Refining a minibinder against a bacterial macro domain protein

The target was a bacterial macro domain-containing protein, possibly just one domain of it. The binding site centered on an exposed strand edge, flanked by helices and loops. A 67-residue minibinder paired its own strand with that edge and rested its helices alongside. All structures and outcomes here are a model's predictions, plausible but never checked by experiment.

Target sequence: MDAVVVEEDTYLVLGAKPVAREMHESPERTLEEAESREPEIPGTVLVLEGSPLRLLAVVHDLDEEPSWREEWVASALVAVLQEAEARGIRSLSLPMLGTLYGSLEAQRFVELLREALGSTWLGRLENVWLVVPTDVPRHIFETLRELDVDLEC

Starting binder: GRRRNLLRWEPFDDDPEALARAQALLANPEVLEELARYAAEHGVDLVVFPAPPGYHPTDEDEERYRR

Round 1 combined Arg21His, Val31Asn, Asp45Ile and Ala51Met. Binder Arg21 lay against target Asp135 and Val136, and Val31 against target Gln107 and Val110. Binder Asp45 and Ala51 hydrogen-bonded to the target's backbone at either end of the paired strand. The variant was far less likely to bind, by the model, and could not be placed reliably. Asparagine may have suited the valine contact poorly, but no swap was isolated.

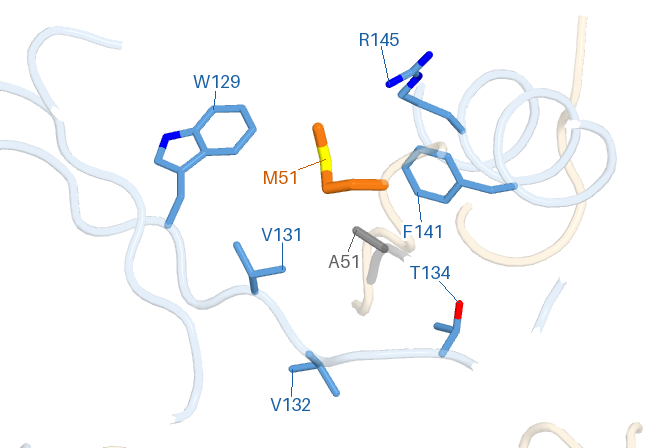
Ala51Met, overlaid on the earlier pose near target Val132 and Thr134, with the old side chain gray, the new one orange and the target's residues blue. These views use one predicted model apiece and draw its polar contacts as dashes; the text follows the consensus of the predictions, so the two can differ.

Round 2 tried Val47Pro, Tyr55Phe, Pro57Val and Asp59Phe. Binder Val47 paired with target Val128 and Leu130, Tyr55 grazed target Val131, Pro57 sat against target Met1 and Trp129, and Asp59 bonded to the Met1 backbone. These swaps were predicted to destabilize the complex severely, leaving its geometry uncertain. Proline lacks the backbone NH used in strand pairing, making Val47Pro a natural suspect.

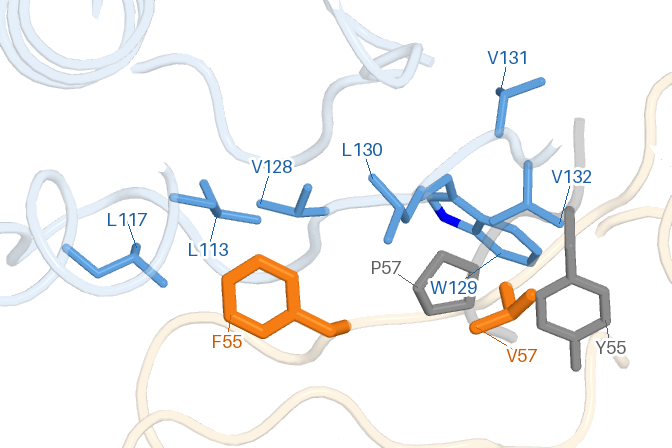
Pro57Val and Tyr55Phe, shown with target Trp129, Leu130 and Val131.

Round 3 made one swap, Pro53Phe, in a binder loop touching target Leu100. The result was expected to be a much weaker binder, and no dependable arrangement emerged. Proline's ring may have held the loop in shape, or phenylalanine may have been too bulky.

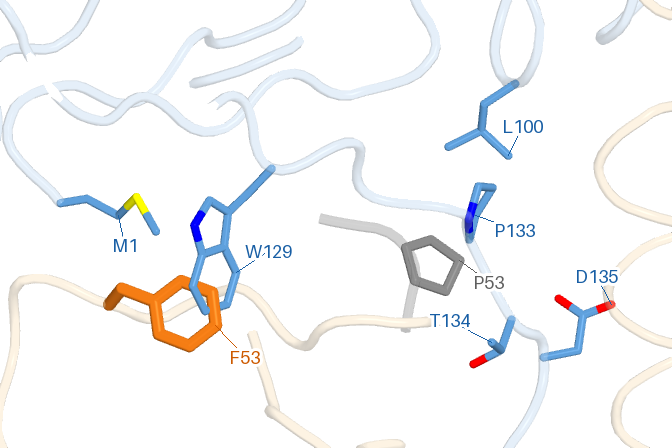
Pro53Phe, overlaid on the earlier pose near target Leu100 and Pro133.

Round 4 brought Leu25Tyr, Gly43Met, Glu62Trp and Arg64Tyr. Binder Leu25 rested on target Val132 and Pro133, Gly43 brushed target Leu125, Glu62 hydrogen-bonded to target Met1 and Ser91, and Arg64 had no regular partner. The variant was far inferior by the score, with no trustworthy placement. Every side chain grew bulkier, so crowding was one possible cause.

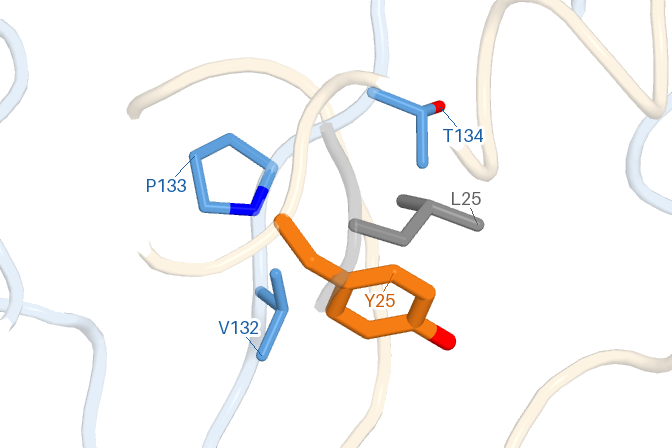
Leu25Tyr, overlaid on the earlier pose beside target Val132, Pro133 and Thr134.

Round 5 tested Arg21Glu, Leu35Ile, Tyr38Thr and Pro57Gly. Binder Leu35 and Tyr38 covered the target helix from Val110 to Gly118, while Arg21 met target Asp135 and Pro57 met target Trp129. Predicted binding was far weaker, and the model could not settle on a complex. Isoleucine and threonine branch close to the backbone and may have served the binder's helix poorly. The starting sequence remained the best design so far.

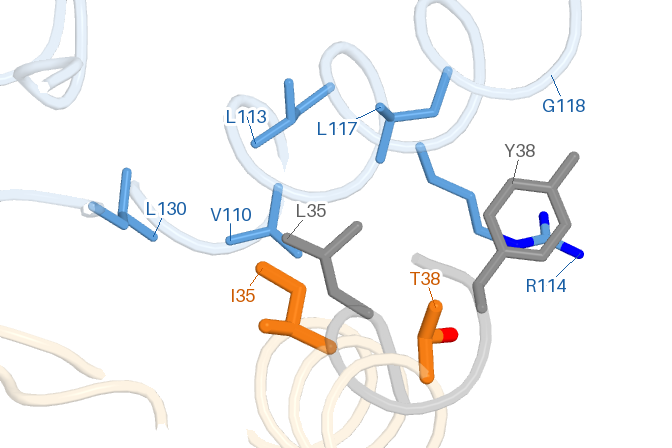
Leu35Ile and Tyr38Thr, facing target Val110, Arg114 and Leu117.

Round 6 introduced Trp9Met in the binder's first helix, where tryptophan had touched target Leu144. This design was predicted to bind more tightly and became the best design so far. The pose shifted: Met9 now met target Leu14, His60, Leu62 and Tyr101, and binder Arg2 gained a salt bridge to target Glu35. Slim, flexible methionine probably let the helix settle on a different, largely hydrophobic patch.

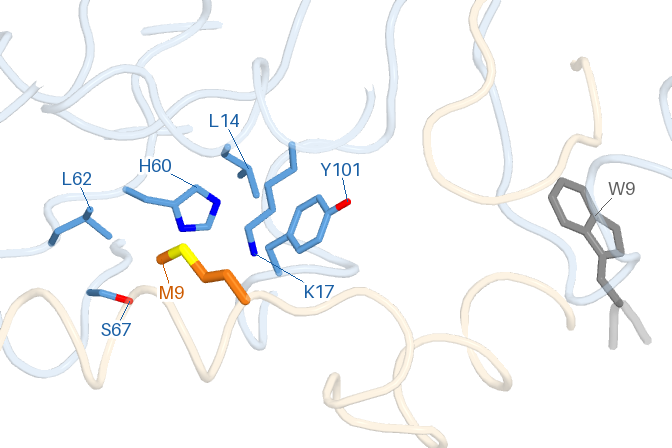
Trp9Met, with the old binder overlaid on the new pose, among target Leu14, His60, Leu62 and Tyr101.

Round 7 added Glu10Met, Val31Leu, His42Arg and Tyr55Glu. Binder Glu10 formed a salt bridge with target Arg21, Val31 touched target Val110, His42 skimmed target Leu117, and Tyr55 leaned on target Phe141. The set was predicted to stabilize the complex and was carried forward. Met10 reached target Pro27, Leu31 added target Gln107, and Arg42 sat more fully on target Leu117 and Gly118. Binder Glu55 formed a salt bridge with target Arg138. Fuller packing and the new charge pair may both have helped.

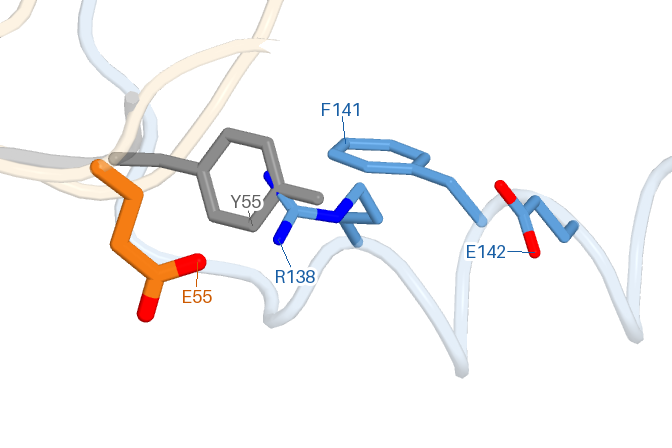
Tyr55Glu beside target Arg138, Phe141 and Glu142.

Round 8 made the swap Leu7Asn, where the binder's leucine touched target Glu28. Predicted binding was essentially unchanged, and the swap was not kept. Asparagine only grazed Glu28, suggesting that the leucine contact had contributed little.

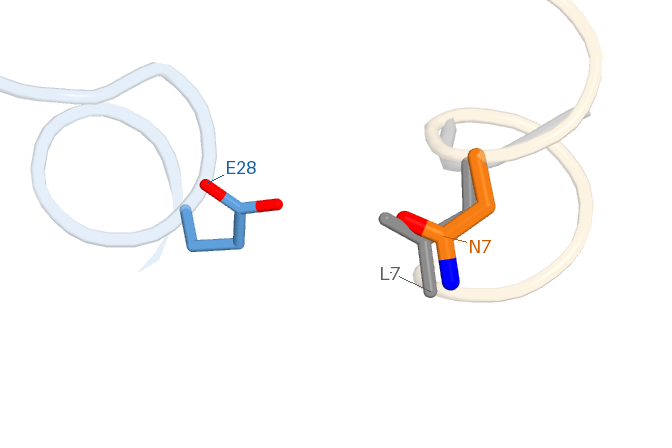
Leu7Asn next to target Glu28.

Round 9 combined Arg2His, Met10Val, Arg21Leu and Ala51Gln. Binder Arg2 formed salt bridges with target Glu35 and Asp63, and Met10 touched target Pro27. Binder Arg21 bonded to the target's backbone around Leu100, and Ala51 paired with target Val132 and Thr134. The variant was expected to be a far weaker binder. Mostly uncharged His2 replaced the salt bridges with ordinary hydrogen bonds, Val10 left Pro27, and Leu21 lost the backbone bonds, while Gln51 stayed paired. The lost charge may have mattered, though its share was unknown.

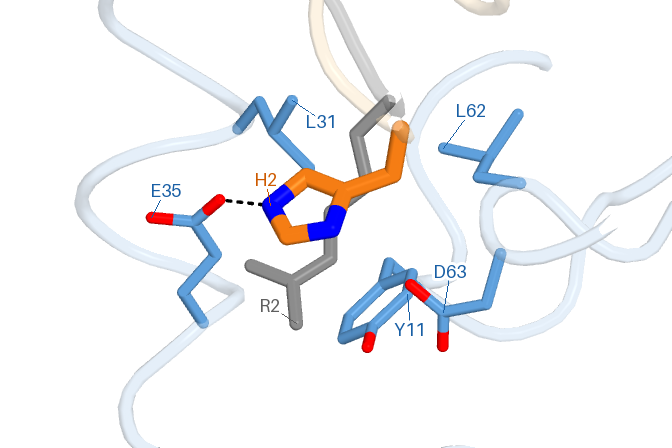
Arg2His among target Tyr11, Glu35 and Asp63.

Round 10 tried Leu26Val, at a second-helix position touching target Val132. It was inferior by the score. Valine still reached Val132, so the local contacts did not explain the drop. Its lower tendency to form helices may have contributed.

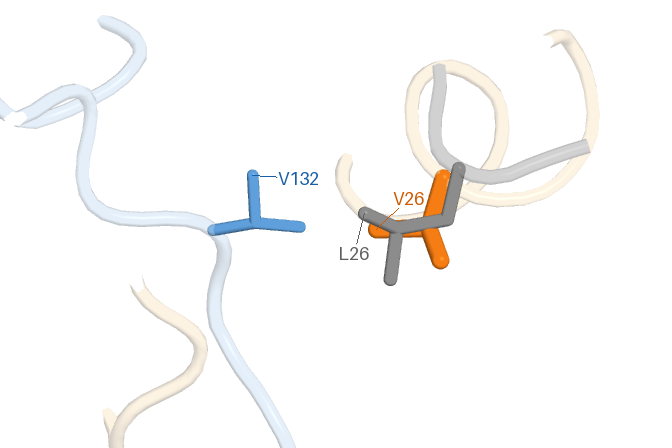
Leu26Val against target Val132.

Round 11 tested Ala22Ser, Gln23Gly, Tyr38Val and Glu62Leu. Binder Ala22 touched target Pro133, and Gln23 bonded to that residue's backbone. Binder Tyr38 spanned target Arg114, Leu117 and Gly118, and Glu62 bonded to target Met1 and Ser91. The design was less likely to bind, by the model. Ser22 kept its contact, but Val38 reached only Arg114, and the hydrogen bonds from binder positions 23 and 62 vanished. These losses probably added up.

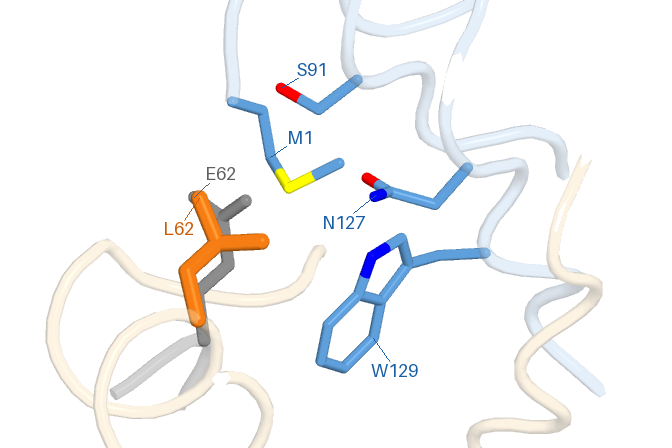
Glu62Leu near target Met1, Ser91 and Trp129.

Round 12 brought Arg2Met, Phe12Tyr, Ala22Arg and Arg42Ala. Binder Arg2 paired with target Glu35 and Asp63, and Phe12 lay on target Leu100 and Tyr101. Binder Ala22 touched target Pro133, and Arg42 covered target Leu117. The variant was predicted to bind more weakly. Met2 formed no salt bridges, Tyr12 lost Tyr101, Arg22 moved to Leu100, and Ala42 hardly reached the target. Removing charge at position 2 was again a plausible contributor.

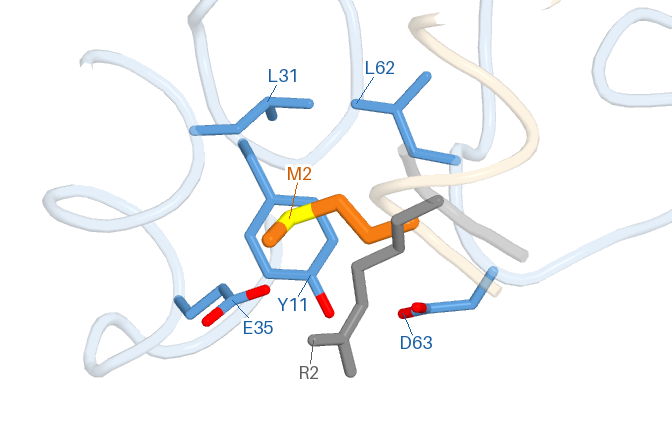
Arg2Met among target Tyr11, Glu35, Leu62 and Asp63.

Round 13 combined Leu7Met, Phe12Tyr, Leu35Asp and Gly43Phe. Binder Leu7 touched target Glu28, Phe12 met target Leu100 and Tyr101, Leu35 lay on target Val110 and Arg114, and Gly43 brushed target Glu126. The swaps were predicted to destabilize the complex greatly. The pose moved, Tyr12 lost its partners, and Met7 and Phe43 made only glancing contact. Asp35 gained a salt bridge to Arg114, but its charge probably suited the surrounding hydrophobic surface poorly.

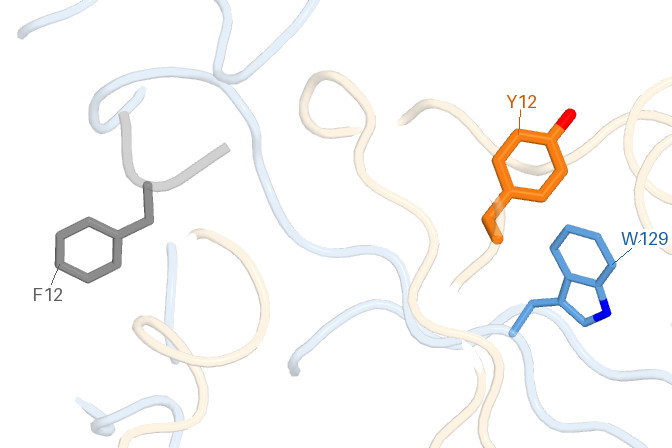
Phe12Tyr, with the old binder overlaid on the new pose and target Trp129 drawn.

Round 14 tried Pro11Ser, Phe12Ala and Ala36Arg. Of these binder residues, only Phe12 consistently touched the target, at Leu100 and Tyr101. The variant was superior by the score and became the best design so far. Ala12 kept both partners, Ser11 and Arg36 stayed clear of the target, and binder Met10 gained target Val13. Removing a proline and a bulky ring may have let the first helix seat better, although neither was tested alone.

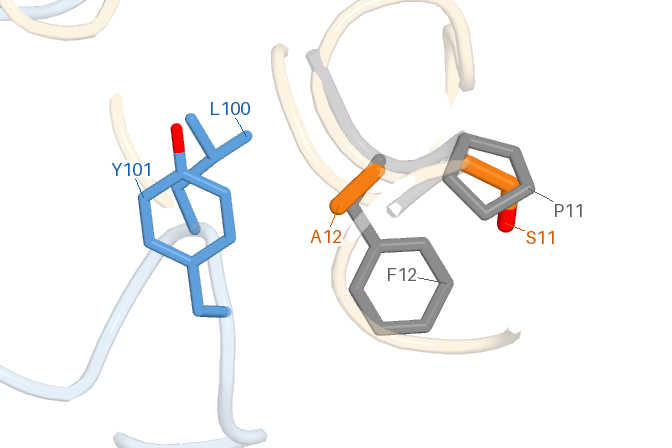
Phe12Ala and Pro11Ser near target Leu100 and Tyr101.

Round 15 tested Gln23Tyr, Gly43Trp, Val47Trp and Glu62Val. Binder Gln23 and Glu62 bonded to the backbones of target Pro133 and Met1, respectively. Binder Gly43 skimmed target Leu125, and Val47 paired with the target strand beside Trp129. A weaker binder was expected from this set. Trp47 stayed paired and added a hydrogen bond to target Asn127, while Trp43 gained nothing. Tyr23 and Val62 lost their bonds to the target's backbone, a possible cause shared with round 11.

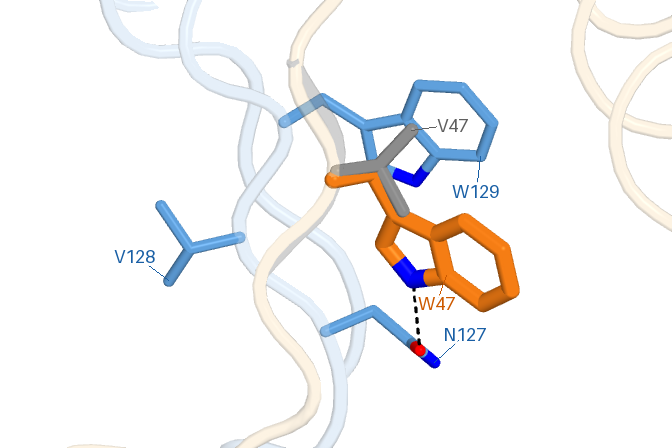
Val47Trp beside target Asn127, Val128 and Trp129.

Round 16 brought Ala18Ser, Arg21Ile, Val47Ile and Glu55Met. Binder Ala18 grazed target Leu100, Arg21 bonded to the backbones of target Thr99 and Gly102, Val47 sat in the paired strand, and Glu55 met target Arg138. The variant was about level by the score and was set aside. Ser18 remained peripheral, Ile21 lost the hydrogen bonds, and Ile47 stayed paired. Met55 traded the salt bridge for packing against target Arg138, Phe141 and Glu142. Either the lost bonds mattered little or the new packing offset them.

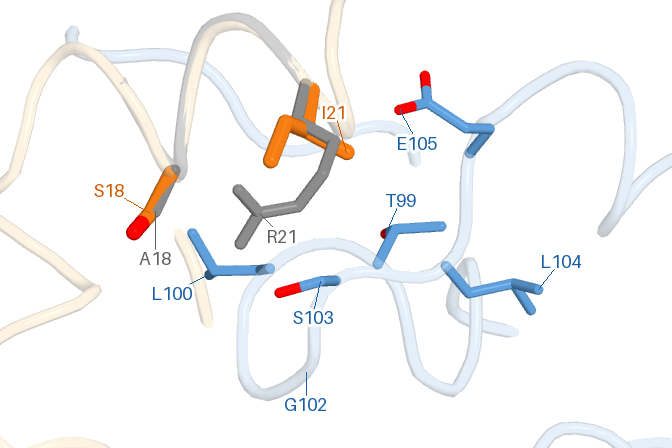
Arg21Ile and Ala18Ser along the target loop containing Thr99, Leu100 and Gly102.

Round 17 made the swap Pro57Ala, where the binder's proline touched target Met1, Trp129 and Val131. The design was about as likely to bind, by the model, and was not adopted. Alanine lost Val131 but gained a backbone hydrogen bond to target Ser93, perhaps an even trade. Proline was evidently not essential here in this design.

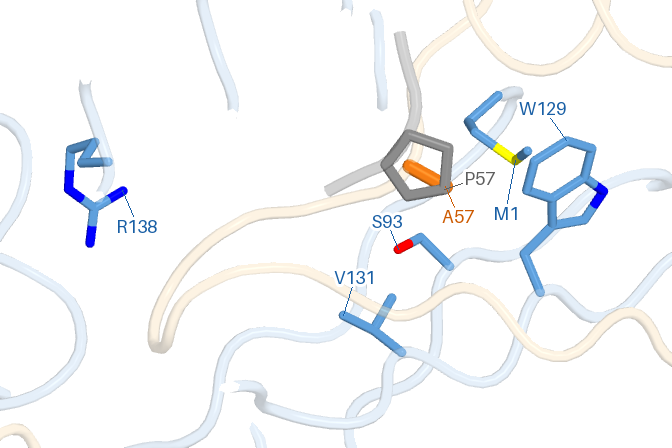
Pro57Ala among target Met1, Ser93, Trp129 and Val131.

Round 18 tried Asn5His, where the binder's asparagine bonded to the backbones of target Leu62 and Glu64. Predicted binding held steady, so Asn5 stayed. Histidine kept the Glu64 bond and exchanged the other for one to target Glu65, suggesting that either polar side chain could serve.

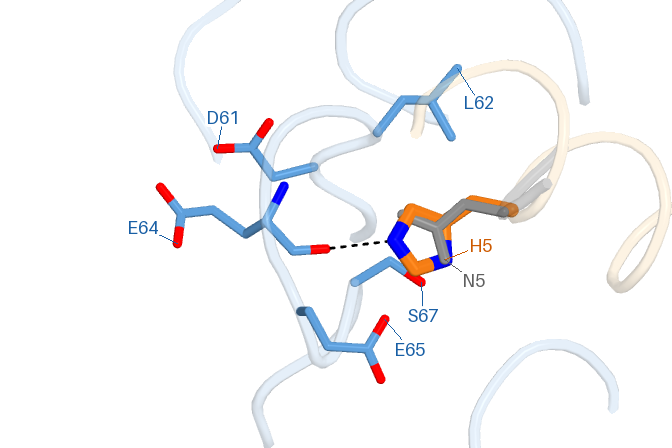
Asn5His beside target Leu62, Glu64 and Glu65.

The best design overall came from round 14 and carried Trp9Met, Glu10Met, Pro11Ser, Phe12Ala, Val31Leu, Ala36Arg, His42Arg and Tyr55Glu. It was predicted to bind far more tightly than the start, with a confidently modelled interface.

Final binder: GRRRNLLRMMSADDDPEALARAQALLANPELLEELRRYAAERGVDLVVFPAPPGEHPTDEDEERYRR

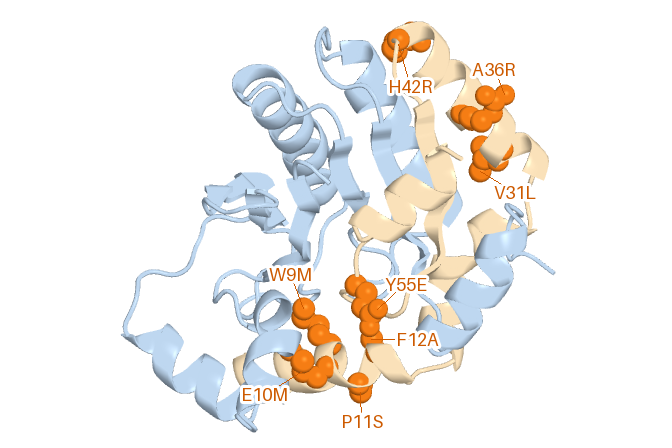
The whole final complex, with the target pale blue, the binder pale orange and the side chains that differ from the start as orange spheres.

The predictions favored a binder whose residues 45, 47, 49 and 51 paired with the target strand from Glu126 to Thr134. In the first helix, they favored flexible, hydrophobic Met9 near target Leu14 and Tyr101, the only swap that helped on its own. The preferred design also placed Met10 by target Val13 and Pro27, small Ala12 by target Leu100, and positively charged Arg2 against target Glu35 and Asp63. Binder Leu31, Leu35 and Tyr38 gave broad, mostly hydrophobic cover to the target helix around Val110, while polar Gln23 and Glu62 bonded to exposed target backbone. Binder positions 5, 7 and 57 tolerated the single swaps tried, and position 55 could apparently use either an acid or methionine.

The clearest swaps to avoid, by the model, were Pro53Phe and Leu26Val. Evidence from combined swaps argued more tentatively against proline within the strand, an acid at binder position 35, a smaller residue at 38, and the loss of charge at 2 or of hydrogen bonding at 23 and 62.